# Side-chain edits in a minibinder against heme oxygenase

The target was a biliverdin-producing heme oxygenase, an enzyme that opens the heme ring. The site was largely helical, with an exposed loop at one edge, and mixed hydrophobic and charged side chains.

Target sequence: MNSIPPILVELRAATMALHRRLDTRLPFSRMDLALYRELMSAYYGFYHPLERALAPWGEIISDLEWGRRSKTPYLYADLLALGLKDAHIDALPMCPELPAITSVAEAFGALYVLEGATLGGQVLRNLIEIKIGVGSTNGGAFMNVYGVETSALWQRFLECLYRLQAPAERLAAVNVGASTFLCFEQWLDRCEVLR

Starting design, a 78-residue minibinder: MNVSEFARKVREIGDEYLDNLDEIVESVEELAEELDDSEESKKLLSIVREALSLAKGSGGDYQFVIFALMILAEESED

Co-folded model of the target and the binder:
């Protein structure tokens, strides 16, 4: 209650404007199945290489349960359900300009963004289902990756994040959190899926 | 109030209080009591209540939930 950790305050302050800016550019007003397929293809091209970069750090964060947090397989399954073939998915362009992940602290910064997105997915999955008829079994599993466990996995992530107390480590996480939003928007813009 | 009017007011609350997520949650909770009981309103209310519950349970950082709720509201205004 009165012990809001500095890392959470600092991450929120550094990412809020970048997050809101990206959100205003997401193409929900013109969403159809074809655009959704392109958007999820672009997501795959960002998540896949970023999760590969995160894996060595995620595996060493005590209590994080990294093995439960990979979203890339859900994106792959969604793309198959949306009509792409394995060969097409395997050939999708990958984002070349990711934030550098060289420490546990930097990994926490990127994870803040990726884990936070699972919370937004719980809300946005309803909009996607209404607009284009996709849900968890026909192309929308990524939006519901953790299902009923979403809040519990987010709370567990926060418990791990709150262990970052040294100012230099917090700064590293904060910088990578902001860079992750920036890199993601730049990538989606390059993929021509934003408005 | 109907779905379209509710959605517009949620977006306006979000825009006005962007730097105060607690105020957004409180204001939207109060506004939700004013939705009519049409089937469309019942569906939206269910989604909004789930989002607010998730925001409250997110351990003090509900930016992701609230911003997603603002997207939903913007698309519900028509």

The binder engaged mainly through helices 3 and 4 and their connecting loop. Each trial was compared with the best design so far, called the parent. Edited residues belong to the binder, and their contact partners to the target. All structures and binding effects here were computed, and none was measured.

## Trial 1

The edits were Asp61 to Arg, Tyr62 to Phe and Phe64 to Tyr. Loop residue Asp61 had formed a salt bridge with target Arg12. In helix 4, Tyr62 had grazed that arginine, while Phe64 lay among target His19, Tyr112, Leu119 and Phe181.

Predicted affinity fell sharply, and the variant could not be placed reliably. Facing arginine with arginine may have contributed, although no edit was isolated.

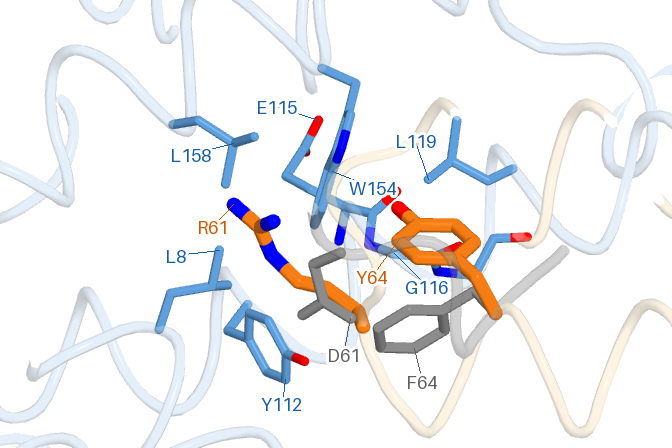
Phe64 to Tyr and Asp61 to Arg, overlaid on the parent's pose near target Leu8, Tyr112 and Trp154, with old side chains gray, new ones orange and target residues blue. Here and below, any dashes link polar atoms that lie close in one sampled model; the text follows the consensus of the predictions, so the two can differ.

## Trial 2

This trial combined Glu50 to Arg, Ser58 to Phe and Gly59 to Lys. In helix 3, Glu50 had paired with target Arg125 and Ser58 had made a backbone hydrogen bond to Trp154. Loop residue Gly59 had made only glancing contacts.

The variant scored below the parent. Phe58 rested against target Leu119 and Trp154, and Lys59 made a backbone hydrogen bond to Gln155, but the Arg125 salt bridge disappeared. The added contacts apparently did not offset the losses.

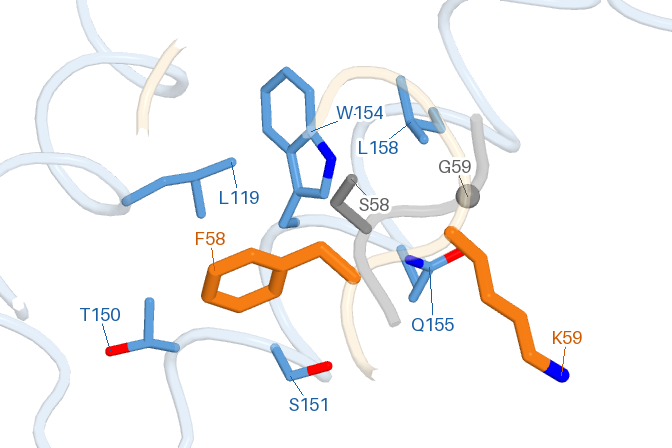
Ser58 to Phe and Gly59 to Lys, with target Leu119, Trp154 and Gln155.

## Trial 3

Next came Glu50 to Pro, Leu54 to Ile and Met70 to Gly. Glu50 had paired with target Arg125, Leu54 in helix 3 had covered Leu119 and Gln122, and Met70 in helix 4 had leaned on Arg20.

A large predicted loss followed. Pro50 and Gly70 made no lasting contact, and Ile54 kept only target Gln122. Proline and glycine both tend to destabilize helices, which may have added to the cost.

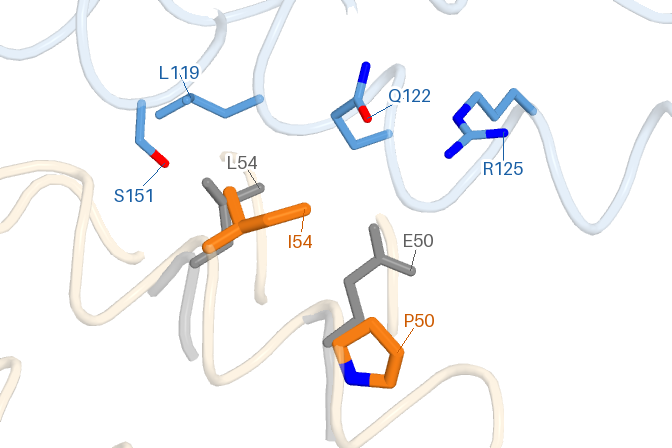
Leu54 to Ile and Glu50 to Pro, with target Leu119, Gln122 and Arg125.

## Trial 4

Ala68 to Phe enlarged a helix 4 residue that had nestled against target Gly120, Val123 and Leu124.

The modelled interaction became much weaker. Phe68 retained only Val123, and binder residues Ile71 and Glu75 also lost contacts. A target glycine lets helices approach closely, so the ring probably lacked room.

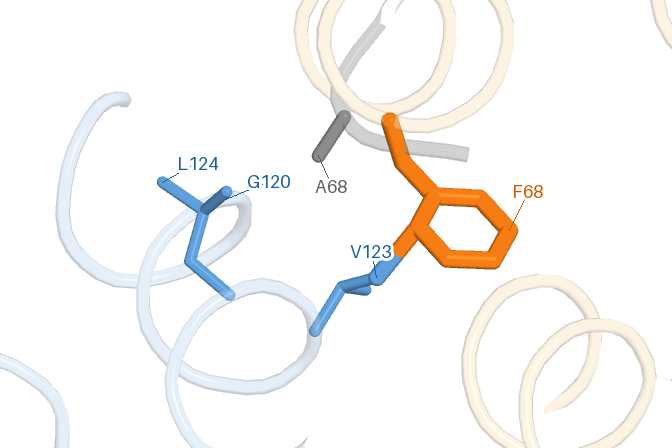
Ala68 to Phe, with target Gly120, Val123 and Leu124.

## Trial 5

Ala51 to Met accompanied Phe67 to Glu and Glu75 to Leu. Ala51 in helix 3 had brushed target Val123. In helix 4, Phe67 had covered Met16, His19 and Arg20, while Glu75 had bonded to Lys131 and the Ser29 backbone.

The variant was expected to be a far weaker binder, with no dependable binding arrangement. Losing an aromatic surface and a salt bridge together was a plausible cause.

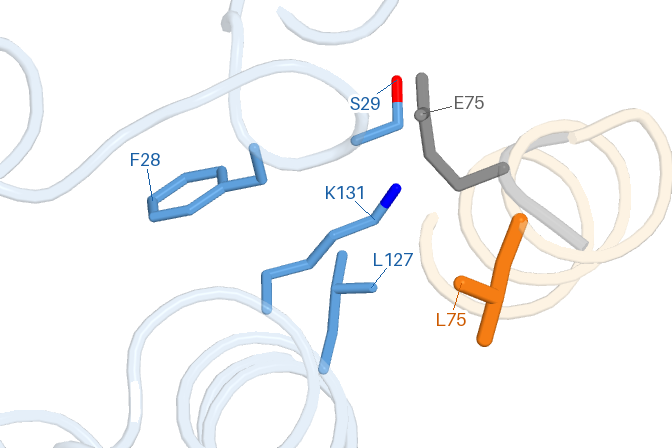
Glu75 to Leu, with target Phe28, Ser29, Leu127 and Lys131.

## Trial 6

Phe64 to Leu replaced the helix 4 ring enclosed by target His19, Tyr112, Val113, Gly116, Leu119 and Phe181.

Predicted affinity decreased greatly. Leu64 reached only His19 and Gly116, and binder Gln63 lost its hydrogen bond to His19. In this parent, leucine apparently gave up the ring's packing without any compensating benefit.

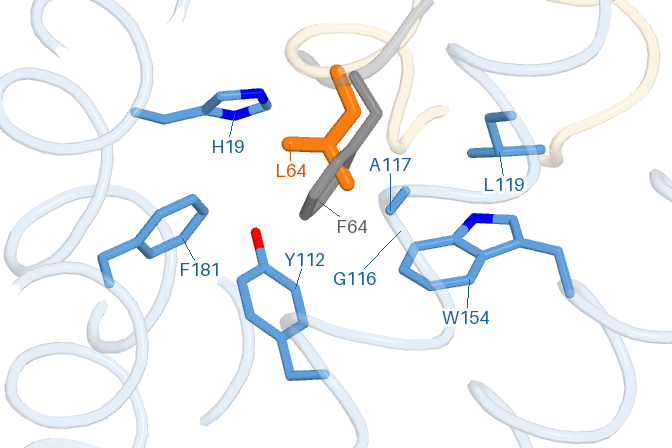
Phe64 to Leu, with target His19, Tyr112, Gly116 and Phe181.

## Trial 7

Leu54 to Lys introduced a charge where helix 3 had rested against target Leu119 and Gln122.

The variant scored far below the parent. Lys54 only skimmed Gln122, and binder Asp61 lost contacts with target Leu8 and Tyr112. A charged group was probably ill suited to this partly hydrophobic patch.

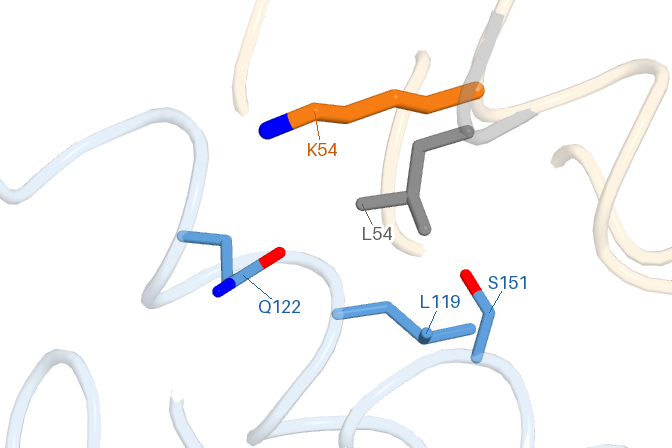
Leu54 to Lys, with target Leu119, Gln122 and Ser151.

## Trial 8

The edits were Ser58 to Thr, Phe64 to Pro and Ile71 to Arg. Ser58 had made a backbone hydrogen bond to target Trp154, Phe64 had filled the pocket beside His19, and Ile71 in helix 4 had touched Asp23, Phe28 and Leu124.

Predicted affinity increased, and the variant became the parent. Thr58 kept the backbone bond, while Pro64 touched only target His19. Arg71 lay against Phe28 and hydrogen-bonded to the backbones of Asp23 and Leu26, despite the like charge of target Arg195 nearby.

Arginine's reach to backbone oxygens may have helped, and proline is often tolerated near the start of a helix. No edit could be credited individually.

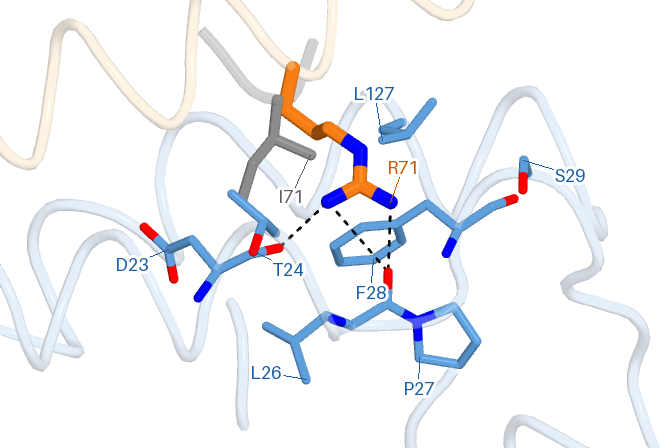
Ile71 to Arg, with target Asp23, Leu26 and Phe28.

## Trial 9

Tyr62 to Pro altered a residue at the start of helix 4 that had no persistent target contact.

Predicted affinity was essentially unchanged, and the parent was kept. Pro62 also stayed clear of the target, suggesting that this side chain mattered little to the interface.

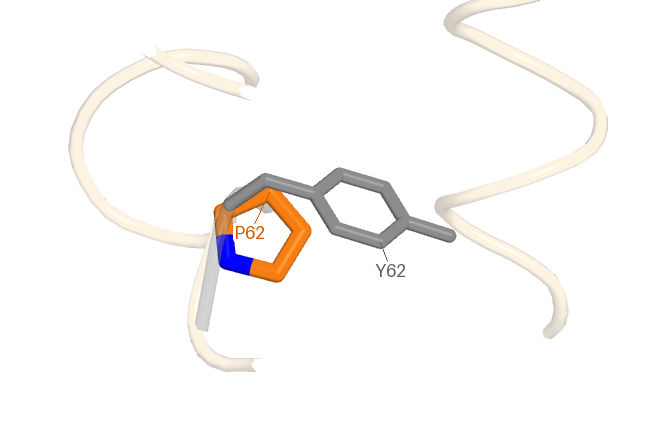
Tyr62 to Pro, with no target residue close enough to draw.

## Trial 10

Lys43 to Arg exchanged positive side chains in helix 3, where the lysine had grazed target Ile130.

The variant scored level with the parent and was not adopted. Arg43 made the same marginal contact, consistent with a conservative edit at the rim.

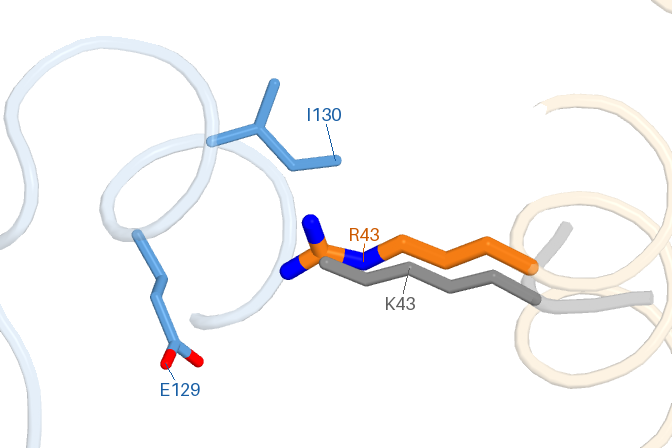
Lys43 to Arg, with target Glu129 and Ile130.

## Trial 11

Asp61 to Thr was joined by Pro64 to His and Glu75 to Trp. Asp61 and Glu75 had formed salt bridges with target Arg12 and Lys131 respectively, and Pro64 had touched His19.

The modelled interaction was about as strong as before, so the parent stayed. Both bridges vanished, but His64 reached into the pocket and hydrogen-bonded to target Tyr112, while Trp75 met Ile130. Gains and losses may have cancelled.

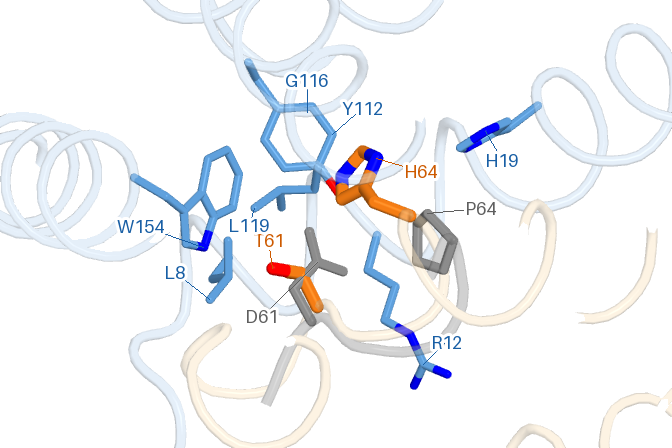
Pro64 to His and Asp61 to Thr, with target Arg12, His19 and Tyr112.

## Trial 12

Arg71 to Pro changed the helix 4 residue that had touched target Phe28 and bonded to the Asp23 and Leu26 backbones.

The result was a large predicted loss. Pro71 kept Phe28 but neither hydrogen bond, and binder Ala68 lost target Leu124. Proline cannot donate such bonds, and it probably also distorted the helix.

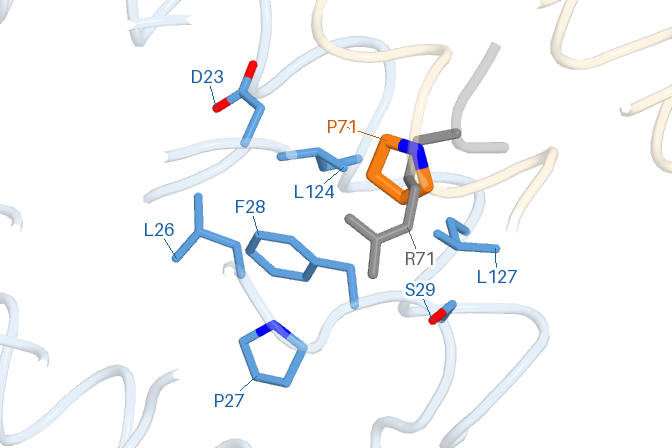
Arg71 to Pro, with target Asp23, Leu26 and Phe28.

## Trial 13

Leu54 to Ile was now tested alone, at the helix 3 position facing target Leu119 and Gln122.

Predicted affinity held steady, and the parent was retained. Ile54 touched Gln122 but not Leu119. Either hydrophobic isomer seemed acceptable, suggesting that the other edits drove the loss in trial 3, although that parent differed.

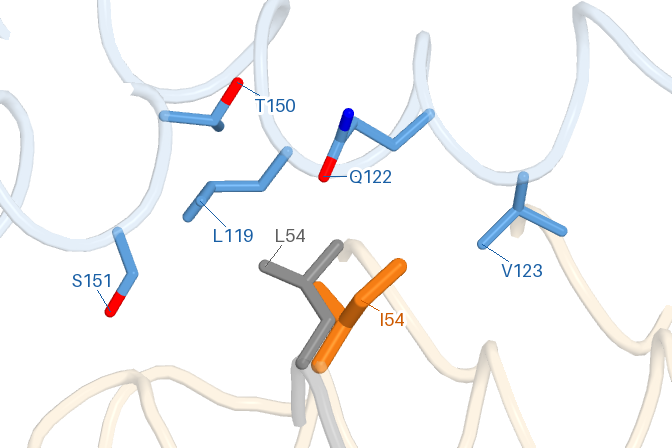
Leu54 to Ile, with target Leu119 and Gln122.

## Trial 14

This variant carried Leu18 to Glu, Phe67 to Leu and Leu69 to Asp. Loop residue Leu18 had lightly touched target Arg20. In helix 4, Phe67 had covered Met16 and Arg20, and Leu69 had brushed Val123.

It scored far below the parent, and its position on the target was uncertain. Replacing leucines with acids may have disturbed the binder's own packing, and removing the ring may have compounded this.

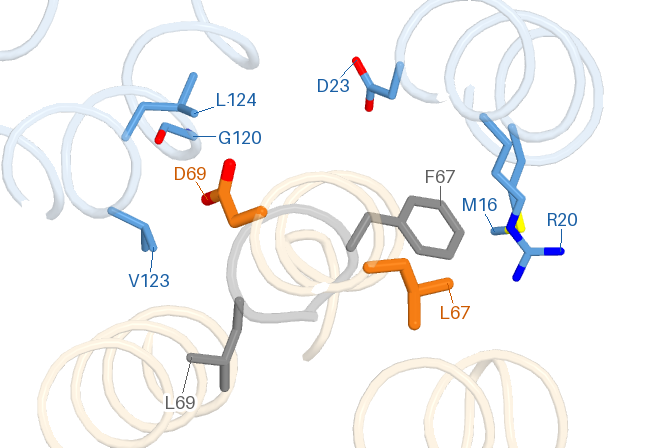
Phe67 to Leu and Leu69 to Asp, with target Met16, Arg20 and Val123.

## Trial 15

Ala51 to Val came with Leu72 to Ala and Glu75 to Ile. Ala51 had skimmed target Val123, Leu72 in helix 4 had spanned Val123, Asn126 and Leu127, and Glu75 had paired with Lys131.

The modelled interaction weakened greatly. Val51 met target Val123 more fully, but Ala72 kept only Leu127 and Ile75 only Phe28. Reduced hydrophobic cover and the missing salt bridge could both have contributed.

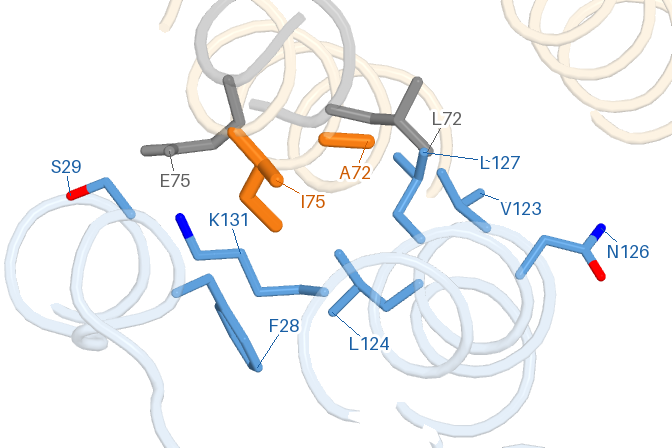
Glu75 to Ile and Leu72 to Ala, with target Phe28, Val123, Leu127 and Lys131.

## Trial 16

Ser76 to Met lengthened a side chain near the end of helix 4 that had made no sustained target contact.

The variant was expected to be a stronger binder and became the parent. Met76 lightly touched target Leu127 and Ile130, while binder Thr58 gained packing against Leu119 and Trp154. Methionine may have extended the hydrophobic edge or steadied the helix, but such faint contacts did not fully explain the gain.

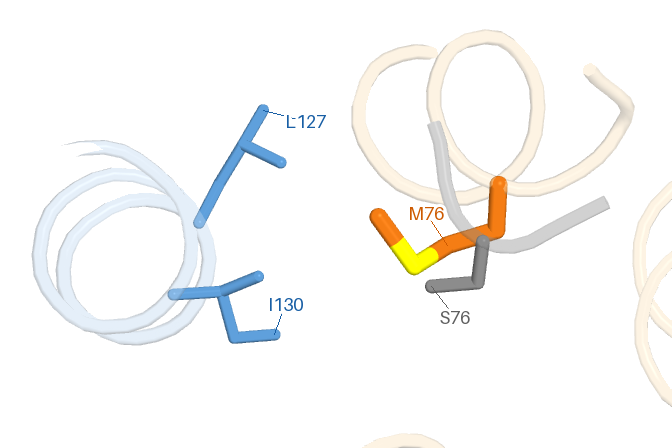
Ser76 to Met, with target Leu127 and Ile130.

## Trial 17

The edits were Ile47 to Val, Phe67 to Leu and Glu75 to Pro. Ile47 in helix 3 had touched target Asn126, Phe67 had covered Met16, His19 and Arg20, and Glu75 had bonded to Ser29 and Lys131.

Predicted affinity dropped steeply. Val47 kept its contact, but Leu67 lost target Met16 and Pro75 lost both polar bonds. Binder Arg71 also left target Phe28 and Leu124, perhaps because proline disturbed the helix.

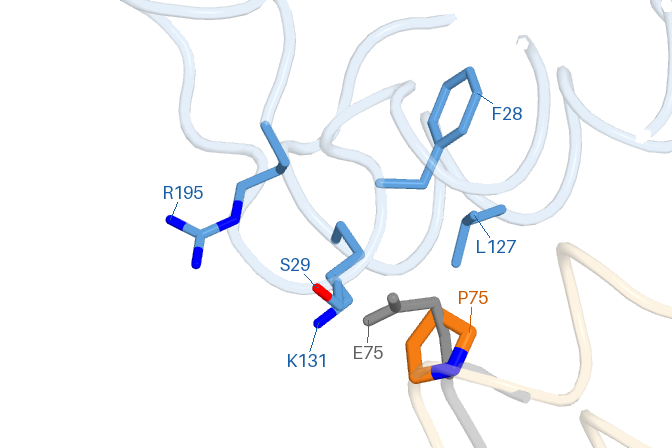
Glu75 to Pro, with target Phe28, Ser29 and Lys131.

## Trial 18

Leu69 to Arg placed a charge where helix 4 had pressed against target Val123.

This produced a large predicted loss. Arg69 scarcely reached Val123, and binder Arg71 lost its packing against target Phe28 and Leu124. Together with trial 14, this suggested that position 69 tolerated charge poorly.

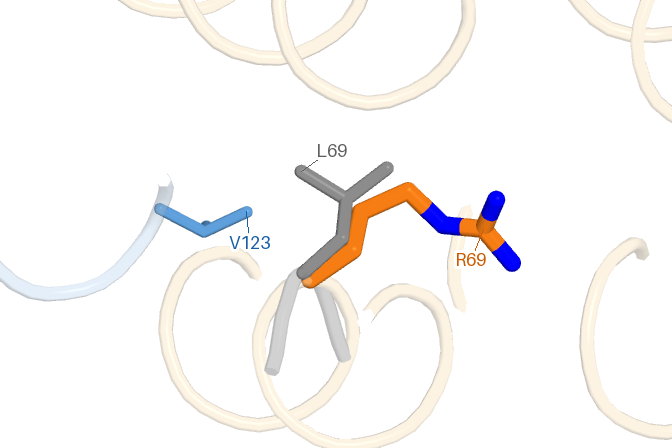
Leu69 to Arg, with target Val123.

## The final design and what the predictions favored

The best design came from trial 16 and carried Ser58 to Thr, Phe64 to Pro, Ile71 to Arg and Ser76 to Met. It scored far above the start, with a confidently modelled interface.

Final sequence: MNVSEFARKVREIGDEYLDNLDEIVESVEELAEELDDSEESKKLLSIVREALSLAKGTGGDYQPVIFALMRLAEEMED

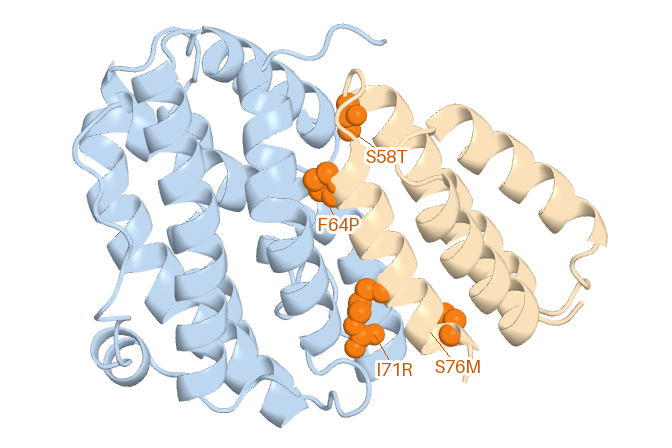
The final complex, with the target pale blue, the binder pale orange and side chains differing from the start as orange spheres.

The predictions favored a hydrophobic center: a small side chain at binder position 68 against target Gly120, leucine or isoleucine at 54, and leucine at 69 beside target Val123. Binder Phe67 and Leu72 also seemed worth keeping, although both were edited only in combination. Position 64 followed no simple size rule, since leucine failed alone while proline and histidine were accommodated alongside other edits.

At the edges, the predictions favored methionine at 76 and a hydrogen-bond donor such as arginine at 71, facing the target's Asp23 and Leu26 backbones. Acids at 61 and 75 complemented target Arg12 and Lys131, but were replaceable in one combination. The edits to avoid were bulk at 68, charge at 54 or 69, and proline well inside the contacting helices.